Researcher: The binder covers a patch of strands and flanking loops on the hypervirulence associated protein TUDOR domain-containing protein from Cryptococcaceae.

The target is: MSAPNKPLQLDPSQIYLQVSHSVSQPPPNPITKTGHQLRYVGQVGELEGEGVWQVIRPDGQVVKRGEEDWTKGEKSVVEEVKKLQGVKGVKVMPEVKQRPKRSEF

The starting 91-residue minibinder is: GEEEEEEEEDREQLREFAEFLDDSARRQVTRTYRRNGSVSDRAIRRYIRAMVDWIRSIFEQYDLPFDEENAEYLYRYFERKIRRVIRRLRQ

The predicted pose of the binder on its target:
């Protein structure tokens, strides 16, 4: 039985990875050689083995879009995660671009 | 004008999220095919519904429009991808 199909709560300012893995349960939160930690947030809908992971800097702060640390380190982190046991693929989740709300009133 | 530019950006985001799930769709269908020897139409519809609903929920969280036309686009997009994968697996 896959995890319940529950909407993920995502922050558009943060970086998320979609990690495809061979088991129904995600691996323990890994720490890369650069000190980045991945934290499991949830599954992509009912798609078994398709997890969404938050990226955390070595200092414990959540990685945000546009940070120089992430811009420089993204490829290294992604490649290391791809090498983890049971991981079949890794993609960085696209940016969601919100517009100013001009019709809100 | 400004409305046309906003509509183009929204469609680009929709396509970007659809393409983002291409590999997930392929893996899910391949796993089902290898496990069962086939992929039923019911399973195909279930996988497509899951992906479309996931994208819809993201757009709704960020107050982006998501109408029936968007849903229809995604259904056709994923059905095409999934059917292509199944055809390859049968060869």
């Amino acid at each position: 039985m896959s995890a319940p199909n529950k909407p993920l709560q995502l922050d558009p300012s943060q970086i998320y990875l979609q990690v495809s893995h061979s088991v129904s349960q995600p691996p323990p939160n890994p720490i890369t050689k650069t000190g980045h930690q991945l934290r499991y947030v949830g599954q992509v809908g009912e798609l078994e083995g398709e997890g969404v992971w938050q990226v955390i800097r070595p200092d414990g702060q959540v990685v945000k879009r546009g940070e120089e640390d992430w811009t420089k380190g993204e490829k290294s982190v992604v490649e290391e995660v791809k090498k983890l046991q049971g991981v079949k693929g890794v993609k960085v989740m696209p940016e969601v671009k919100q517009r100013p709300k001009r019709s809100e009133f | 004008g400004e409305e046309e530019e906003e509509e183009e950006e929204d469609r680009e985001q929709l396509r970007e999220f659809a393409e983002f799930l291409d590999d997930s769709a392929r893996r899910q269908v391949t796993r089902t095919y290898r496990r069962n020897g086939s992929v039923s139409d019911r399973a195909i519809r279930r996988y497509i519904r899951a992906m479309v609903d996931w994208i819809r929920s993201i757009f709704e969280q960020y107050d982006l429009p998501f109408d029936e036309e968007n849903a229809e686009y995604l259904y056709r997009y994923f059905e095409r991808k999934i059917r292509r994968v199944i055809r390859r697996l049968r060869q």

Modeller: All structures and outcomes here are computed predictions, not measurements. The binder's first helix follows the target from Lys91 to Arg99 and also reaches Ser20 and Glu50. Its second helix meets target Leu10, Val44 and Leu47. Each trial mutates the baseline, the best binder so far.

Researcher: Take glutamate 2 to tryptophan and glutamate 9 to glutamine, in the first helix. Glu2 has no stable contact, and Glu9 grazes target Arg99. Is binding tighter or looser?

Modeller: Neither; predicted binding is about the same. Trp2 finds no partner and Gln9 only brushes target Lys97, so both seem peripheral.

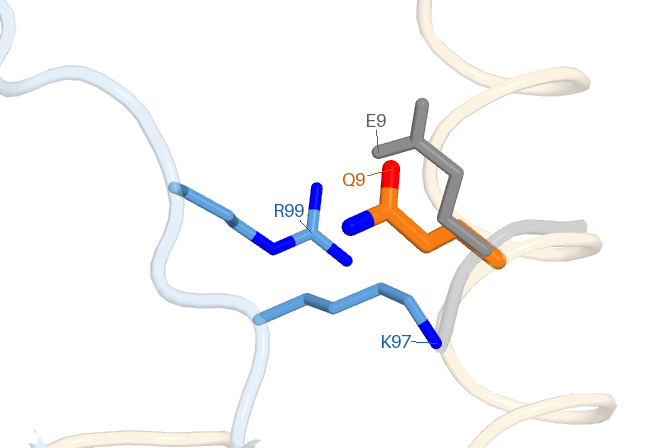
Glutamate 9 to glutamine, with the old side chain gray, the new orange, and target Lys97 and Arg99 blue. Only one of the repeated predictions is pictured each time, with dashes for its possible hydrogen bonds; a bond that most other predictions lack is treated as absent in the text.

Researcher: Is binding better after glutamate 3 to lysine, glutamate 19 to glutamine and tyrosine 62 to arginine? Glu3 grazes target Arg102, Glu19's backbone bonds to Lys91, and second-helix Tyr62 covers target Leu10, Pro12, Val96 and Gln98.

Modeller: Not better; essentially unchanged in the prediction. Arg62 loses target Leu10 but keeps the other partners, which may suffice.

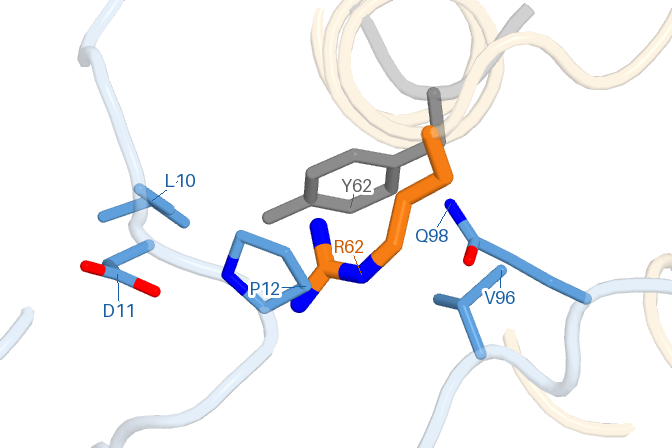
Tyrosine 62 to arginine, beside target Leu10, Pro12 and Val96.

Researcher: What do phenylalanine 17, arginine 27 and tyrosine 62, each to threonine, do? Phe17 rests on target Met93, Pro94 and Val96, Arg27 hydrogen-bonds to target Ser20 and Lys88, and Tyr62 to Leu10's backbone.

Modeller: They greatly loosen the predicted interaction. No reliable placement emerges, so new contacts are unknown. Shortening three interface side chains plausibly removes too much support.

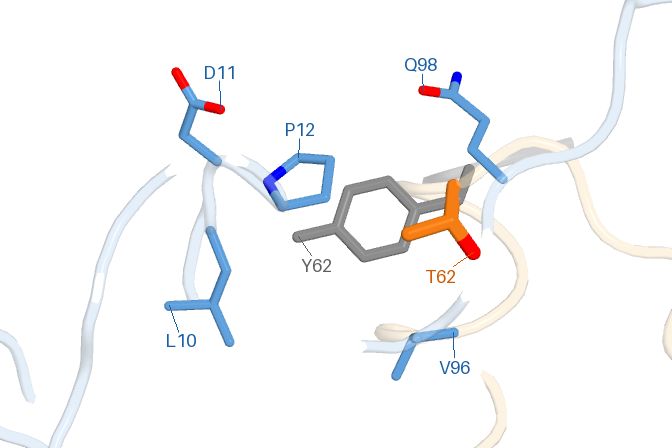
Tyrosine 62 to threonine, with target Leu10, Pro12 and Gln98.

Researcher: Consider leucine 21 to alanine, alanine 50 to glutamate and isoleucine 58 to valine. Binder Ala50 sits against target Leu47; the others make only glancing contacts. Tighter or looser?

Modeller: Looser, as modelled. Binder Glu50 meets target Glu46, and Phe20 loses its backbone bond to target Lys91. Like charges may repel, though the two trimmed hydrophobic residues could also matter.

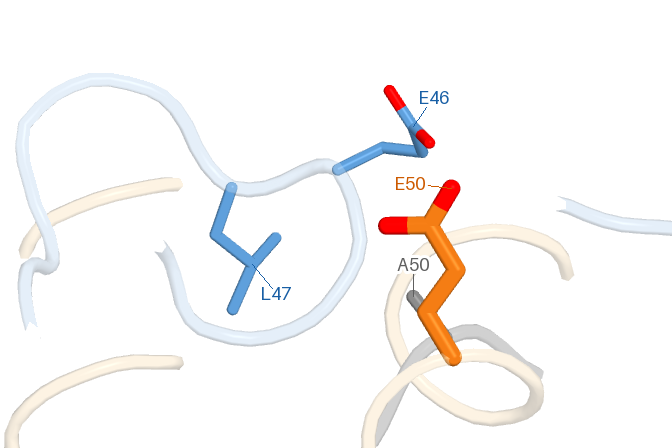
Alanine 50 to glutamate, beside target Glu46 and Leu47.

Researcher: Is binding better with phenylalanine 17 to tyrosine, arginine 35 to valine and arginine 46 to tyrosine? Phe17 covers the patch around target Pro94, while the arginines skim target Glu48 and Glu46.

Modeller: No, predicted binding stays level. Tyr17 leaves target Met93 but hydrogen-bonds to Pro94's backbone, and Tyr46 bonds to target Glu46. Gains and losses may cancel.

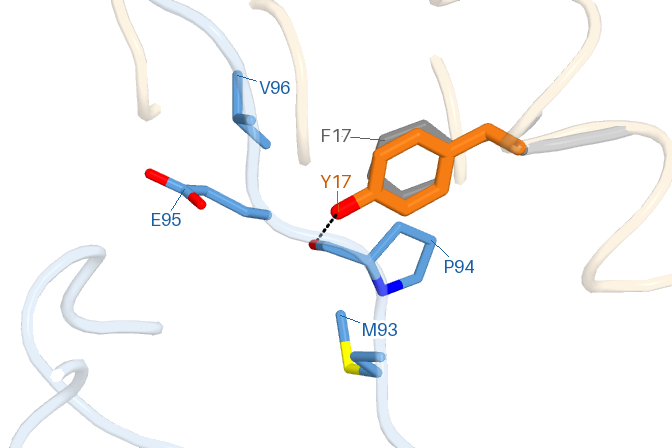
Phenylalanine 17 to tyrosine, beside target Met93, Pro94 and Val96.

Researcher: Say what glutamate 6 to tyrosine and tyrosine 62 to asparagine do. Glu6 forms salt bridges with target Arg99 and Arg102; Tyr62 spans target Leu10 and Gln98.

Modeller: They tighten the predicted interaction, and both enter the baseline. Tyr6 lies against target Pro100. Asn62 keeps target Pro12 and Val96 and hydrogen-bonds to Gln98. Aromatic rings suit proline and amides pair well, so either mutation could be responsible.

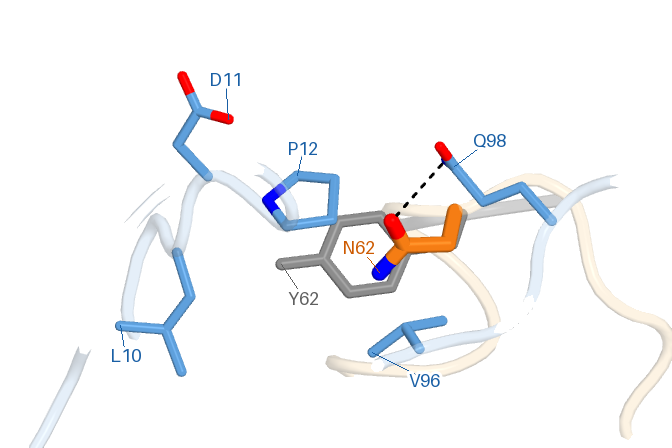
Tyrosine 62 to asparagine, beside target Pro12, Val96 and Gln98.

Researcher: Take phenylalanine 20 to glutamate, tyrosine 47 to tryptophan and asparagine 62 to tyrosine. Phe20 covers target Gln18 and Lys91 through Pro94, Tyr47 meets target Leu47, and Asn62 bonds to Gln98. Tighter or looser?

Modeller: Looser than the baseline, by prediction. Glu20 retains only target Pro94, Trp47 eases off Leu47, and Tyr62 lacks the Gln98 bond. A charge probably fits poorly on Phe20's largely nonpolar patch.

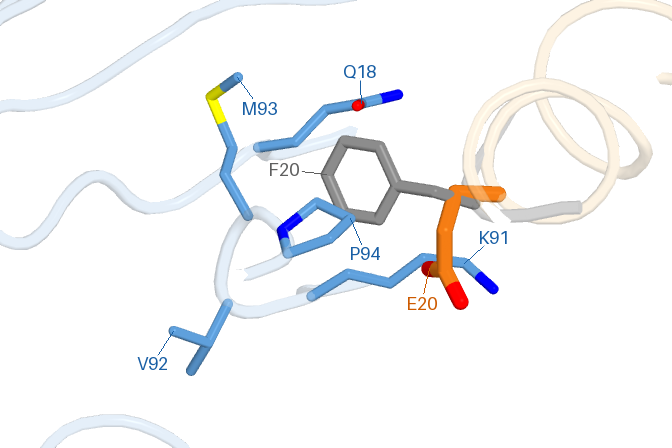
Phenylalanine 20 to glutamate, with target Gln18, Met93 and Pro94.

Researcher: Is binding better after glutamate 9 to aspartate, phenylalanine 17 to leucine and arginine 46 to threonine? Glu9 is unengaged, Phe17 touches target Met93, Pro94 and Val96, and Arg46 grazes target Glu46.

Modeller: No, it is predicted to be worse. Leu17 keeps only Pro94, and binder Tyr6 leaves target Pro100. Thinner coverage of this loop may be the cost.

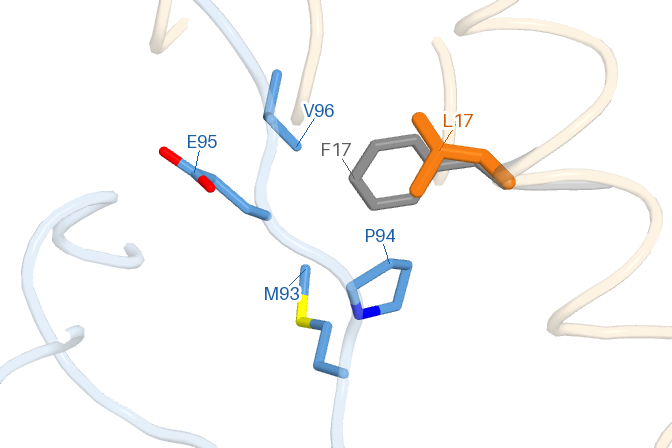
Phenylalanine 17 to leucine, with target Met93, Pro94 and Val96.

Researcher: What do glutamine 13 to valine, phenylalanine 20 to aspartate and arginine 31 to methionine do? Gln13 bonds to the target backbone at Lys97, Arg31 does so at His21 and Glu48, and Phe20 covers the Met93 patch.

Modeller: They loosen the modelled interaction. Val13 and Met31 disengage, and Asp20 reaches only target Pro94. Nonpolar side chains cannot replace those hydrogen bonds, and losing the ring probably adds to the penalty.

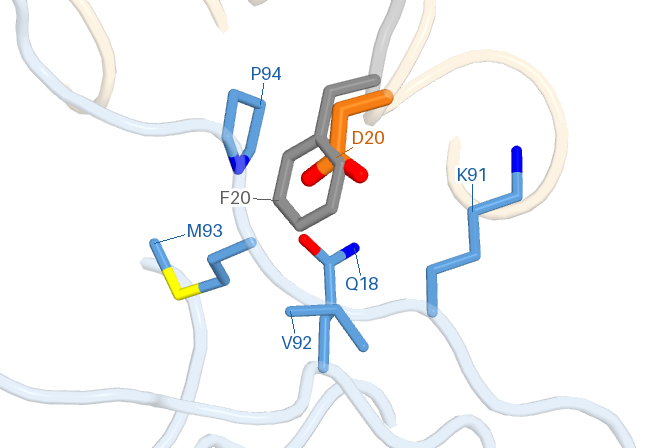
Phenylalanine 20 to aspartate, with target Lys91, Met93 and Pro94.

Researcher: Consider glutamine 28 to methionine and asparagine 62 to glutamine. Gln28 touches target Leu47 and bonds to Glu48's backbone; Asn62 bonds to target Gln98. Tighter or looser?

Modeller: Looser, in the prediction. Gln62 keeps its partners, while Met28 touches Leu47 and Glu48 without the hydrogen bond. That loss may matter, as may the extra flexibility at 62.

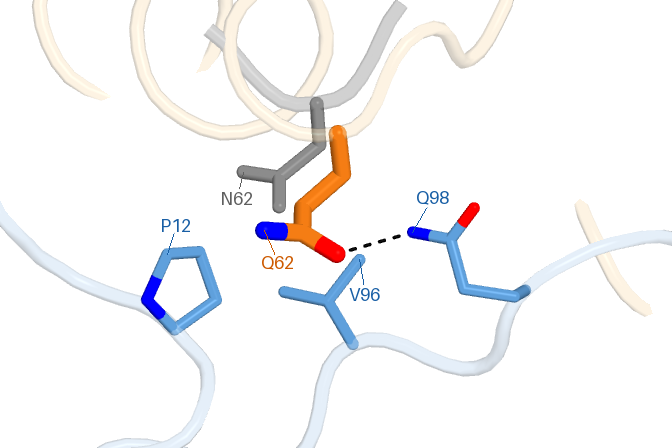
Asparagine 62 to glutamine, beside target Pro12, Val96 and Gln98.

Researcher: Is binding better with glutamate 16 to valine, phenylalanine 17 to isoleucine and methionine 51 to valine? Glu16 and Phe17 share target Pro94, and Met51 meets target Leu47.

Modeller: Not better; predicted binding is similar. The valines keep those contacts, and Ile17 and binder Ile58 touch target Val96. A ring at 17 seems dispensable when neighbours help cover the loop.

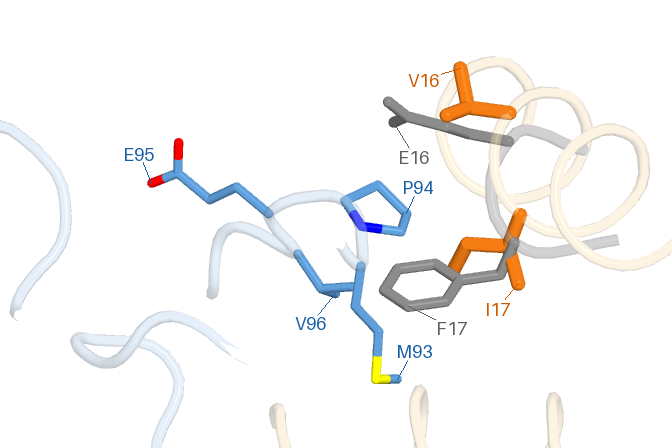
Phenylalanine 17 to isoleucine and glutamate 16 to valine, beside target Pro94 and Val96.

Researcher: Say what glutamate 9 to aspartate, arginine 46 to isoleucine and leucine 64 to threonine do. Glu9 is unengaged, Arg46 skims target Glu46, and Leu64, in a binder loop, brushes target Val96 and Lys97.

Modeller: They weaken predicted binding. None of the replacements makes firm contact, but binder Asn62 loses its bond to target Gln98, suggesting an indirect effect.

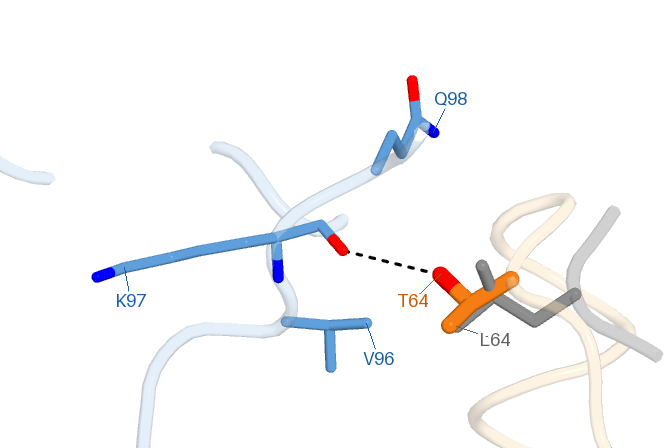
Leucine 64 to threonine, near target Val96, Lys97 and Gln98.

Researcher: Take glutamate 16 to aspartate, glutamate 19 to glutamine and leucine 64 to glutamine. Glu16 rests on target Pro94; the others graze Lys91 and Val96 respectively. Tighter or looser?

Modeller: Looser, as computed. Yet Asp16 keeps Pro94, Gln19's backbone bonds to target Lys91, and Gln64 bonds to target Gln98. The contacts don't explain this result.

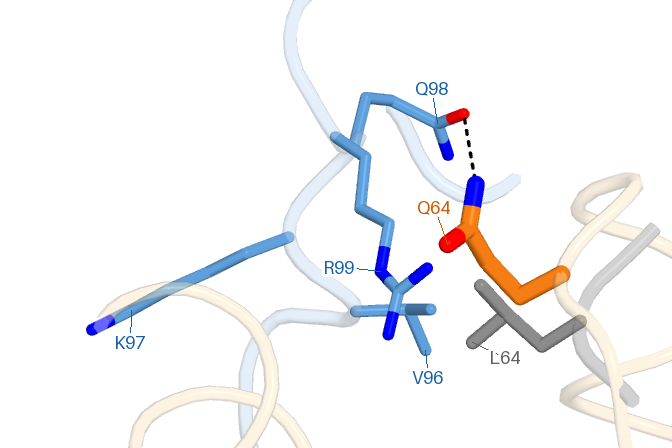
Leucine 64 to glutamine, beside target Val96 and Gln98.

Researcher: Is binding better after aspartate 23 to methionine, arginine 27 to histidine and serine 38 to glycine? Asp23 forms a salt bridge with target Lys91, Arg27 meets target Ser20 and Lys88, and loop residue Ser38 has no partner.

Modeller: Yes, predicted binding is far better, and all three join the baseline. Met23 lies across target Gln18 and Gly89 through Lys91. His27 and binder Gln28 both hydrogen-bond to target Glu50. Broader strand coverage and these bonds probably help, though no mutation is isolated.

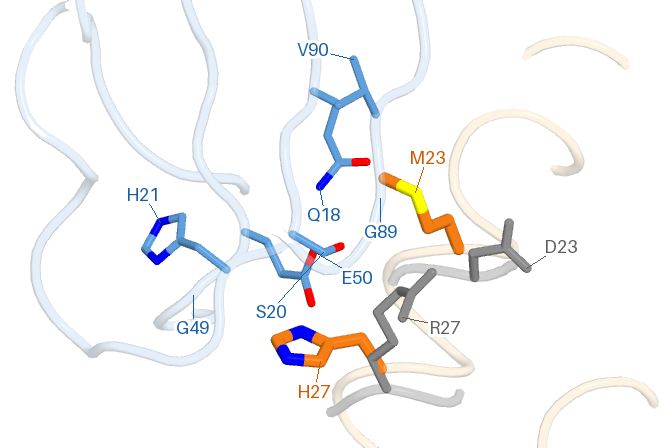
Arginine 27 to histidine and aspartate 23 to methionine, beside target Ser20, Glu50 and Val90.

Researcher: What do glutamate 2 to leucine, methionine 51 to histidine and aspartate 63 to asparagine do? Only Met51 now touches the target, lightly, at Leu47.

Modeller: They tighten the predicted interaction and are carried forward. His51 settles against Leu47, binder Trp54 gains target Leu8 and Val52, and Leu2 and Asn63 stay unengaged. The second helix may sit more snugly, though removing two negative charges could contribute.

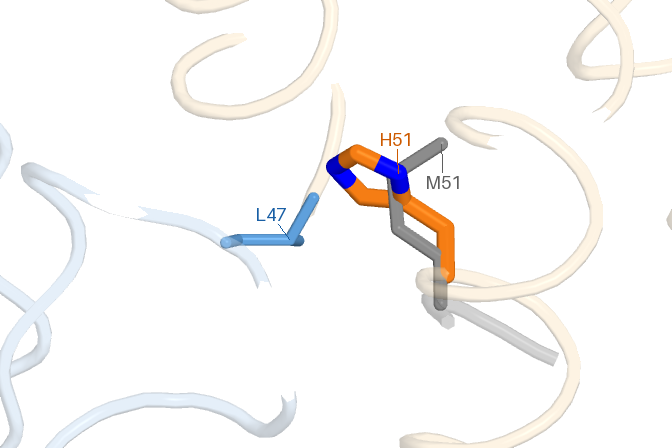
Methionine 51 to histidine, beside target Leu47.

Researcher: Consider glutamine 13 to leucine, methionine 23 to phenylalanine and asparagine 62 to proline. Gln13 and Asn62 bond to target Lys97 and Gln98, and Met23 covers Gly89 through Lys91. Tighter or looser?

Modeller: Far looser, by prediction. Leu13 and Pro62 touch only target Val96, and Phe23 shifts toward target Ser20 and Lys88. The lost hydrogen bonds probably hurt, and proline may distort the helix.

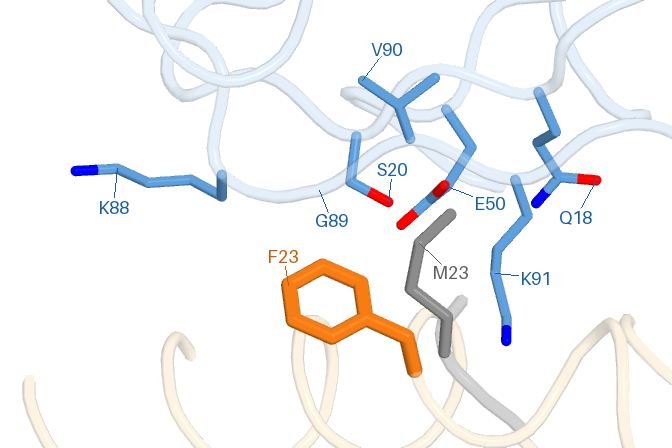
Methionine 23 to phenylalanine, beside target Ser20, Lys88 and Gly89.

Researcher: Is binding better with leucine 21 to asparagine, serine 24 to glutamine and leucine 64 to tyrosine? Leu21 grazes target Gln18, Ser24 meets target Glu50, and Leu64 skims Val96 through Gln98.

Modeller: No, it is predicted to be far worse. Asn21 and Gln24 keep their partners, and Tyr64 adds a bond to target Lys97's backbone. The contacts offer little explanation; perhaps the leucines support the binder's own fold.

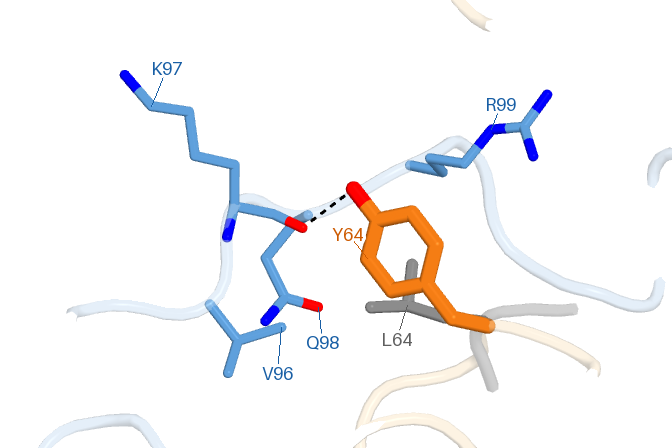
Leucine 64 to tyrosine, beside target Val96, Lys97 and Arg99.

Researcher: Say what aspartate 10 to tryptophan, histidine 51 to phenylalanine and glutamine 61 to histidine do. Asp10 pairs with target Arg99, His51 touches Leu47, and Gln61 bonds to the target backbone at Leu8 and Leu10.

Modeller: They greatly loosen the modelled interaction. All three rings touch the target, but the salt bridge and backbone bonds vanish, and binder Trp54 loses target Leu8, Leu10 and Val52. Added bulk apparently cannot replace those anchors.

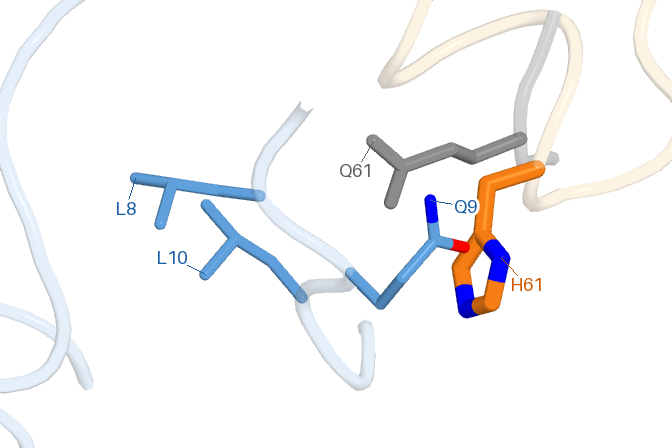
Glutamine 61 to histidine, beside target Leu8, Gln9 and Leu10.

Researcher: Which design is best overall?

Modeller: The one carrying Leu2, Tyr6, Met23, His27, Gly38, His51, Asn62 and Asn63, predicted to bind far better than the start, with a confidently modelled interface.

Its sequence is: GLEEEYEEEDREQLREFAEFLDMSARHQVTRTYRRNGGVSDRAIRRYIRAHVDWIRSIFEQNNLPFDEENAEYLYRYFERKIRRVIRRLRQ

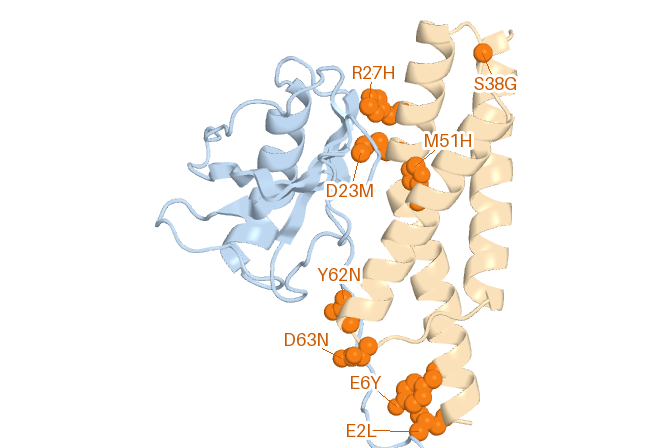
The final complex, with the target pale blue, the binder pale orange and changed side chains as orange spheres.

Researcher: What does this target want from a binder?

Modeller: The predictions favor a nonpolar centre: binder Phe20 and Met23 over target Gly89 through Pro94, Phe17 against target Val96, and Trp54 among target Leu8, Leu10, Val44 and Val52. Tyrosine or isoleucine can serve at 17 in some combinations. Rings at binder 6 and 51 appear to suit target Pro100 and Leu47.

Around that centre, they favor matched polar groups: Asp10 for target Arg99, His27 for target Glu50, Asn62 for target Gln98, and Gln13, Gln28, Arg31 and Gln61 for the target's exposed backbone.

Because mutations come in groups, individual preferences remain inferences. Still, the predictions argue against acids at binder 20 or 50, polar replacements for Leu21 or Leu64, proline at 62, and trading hydrogen bonds to the target's loop backbones for nonpolar bulk.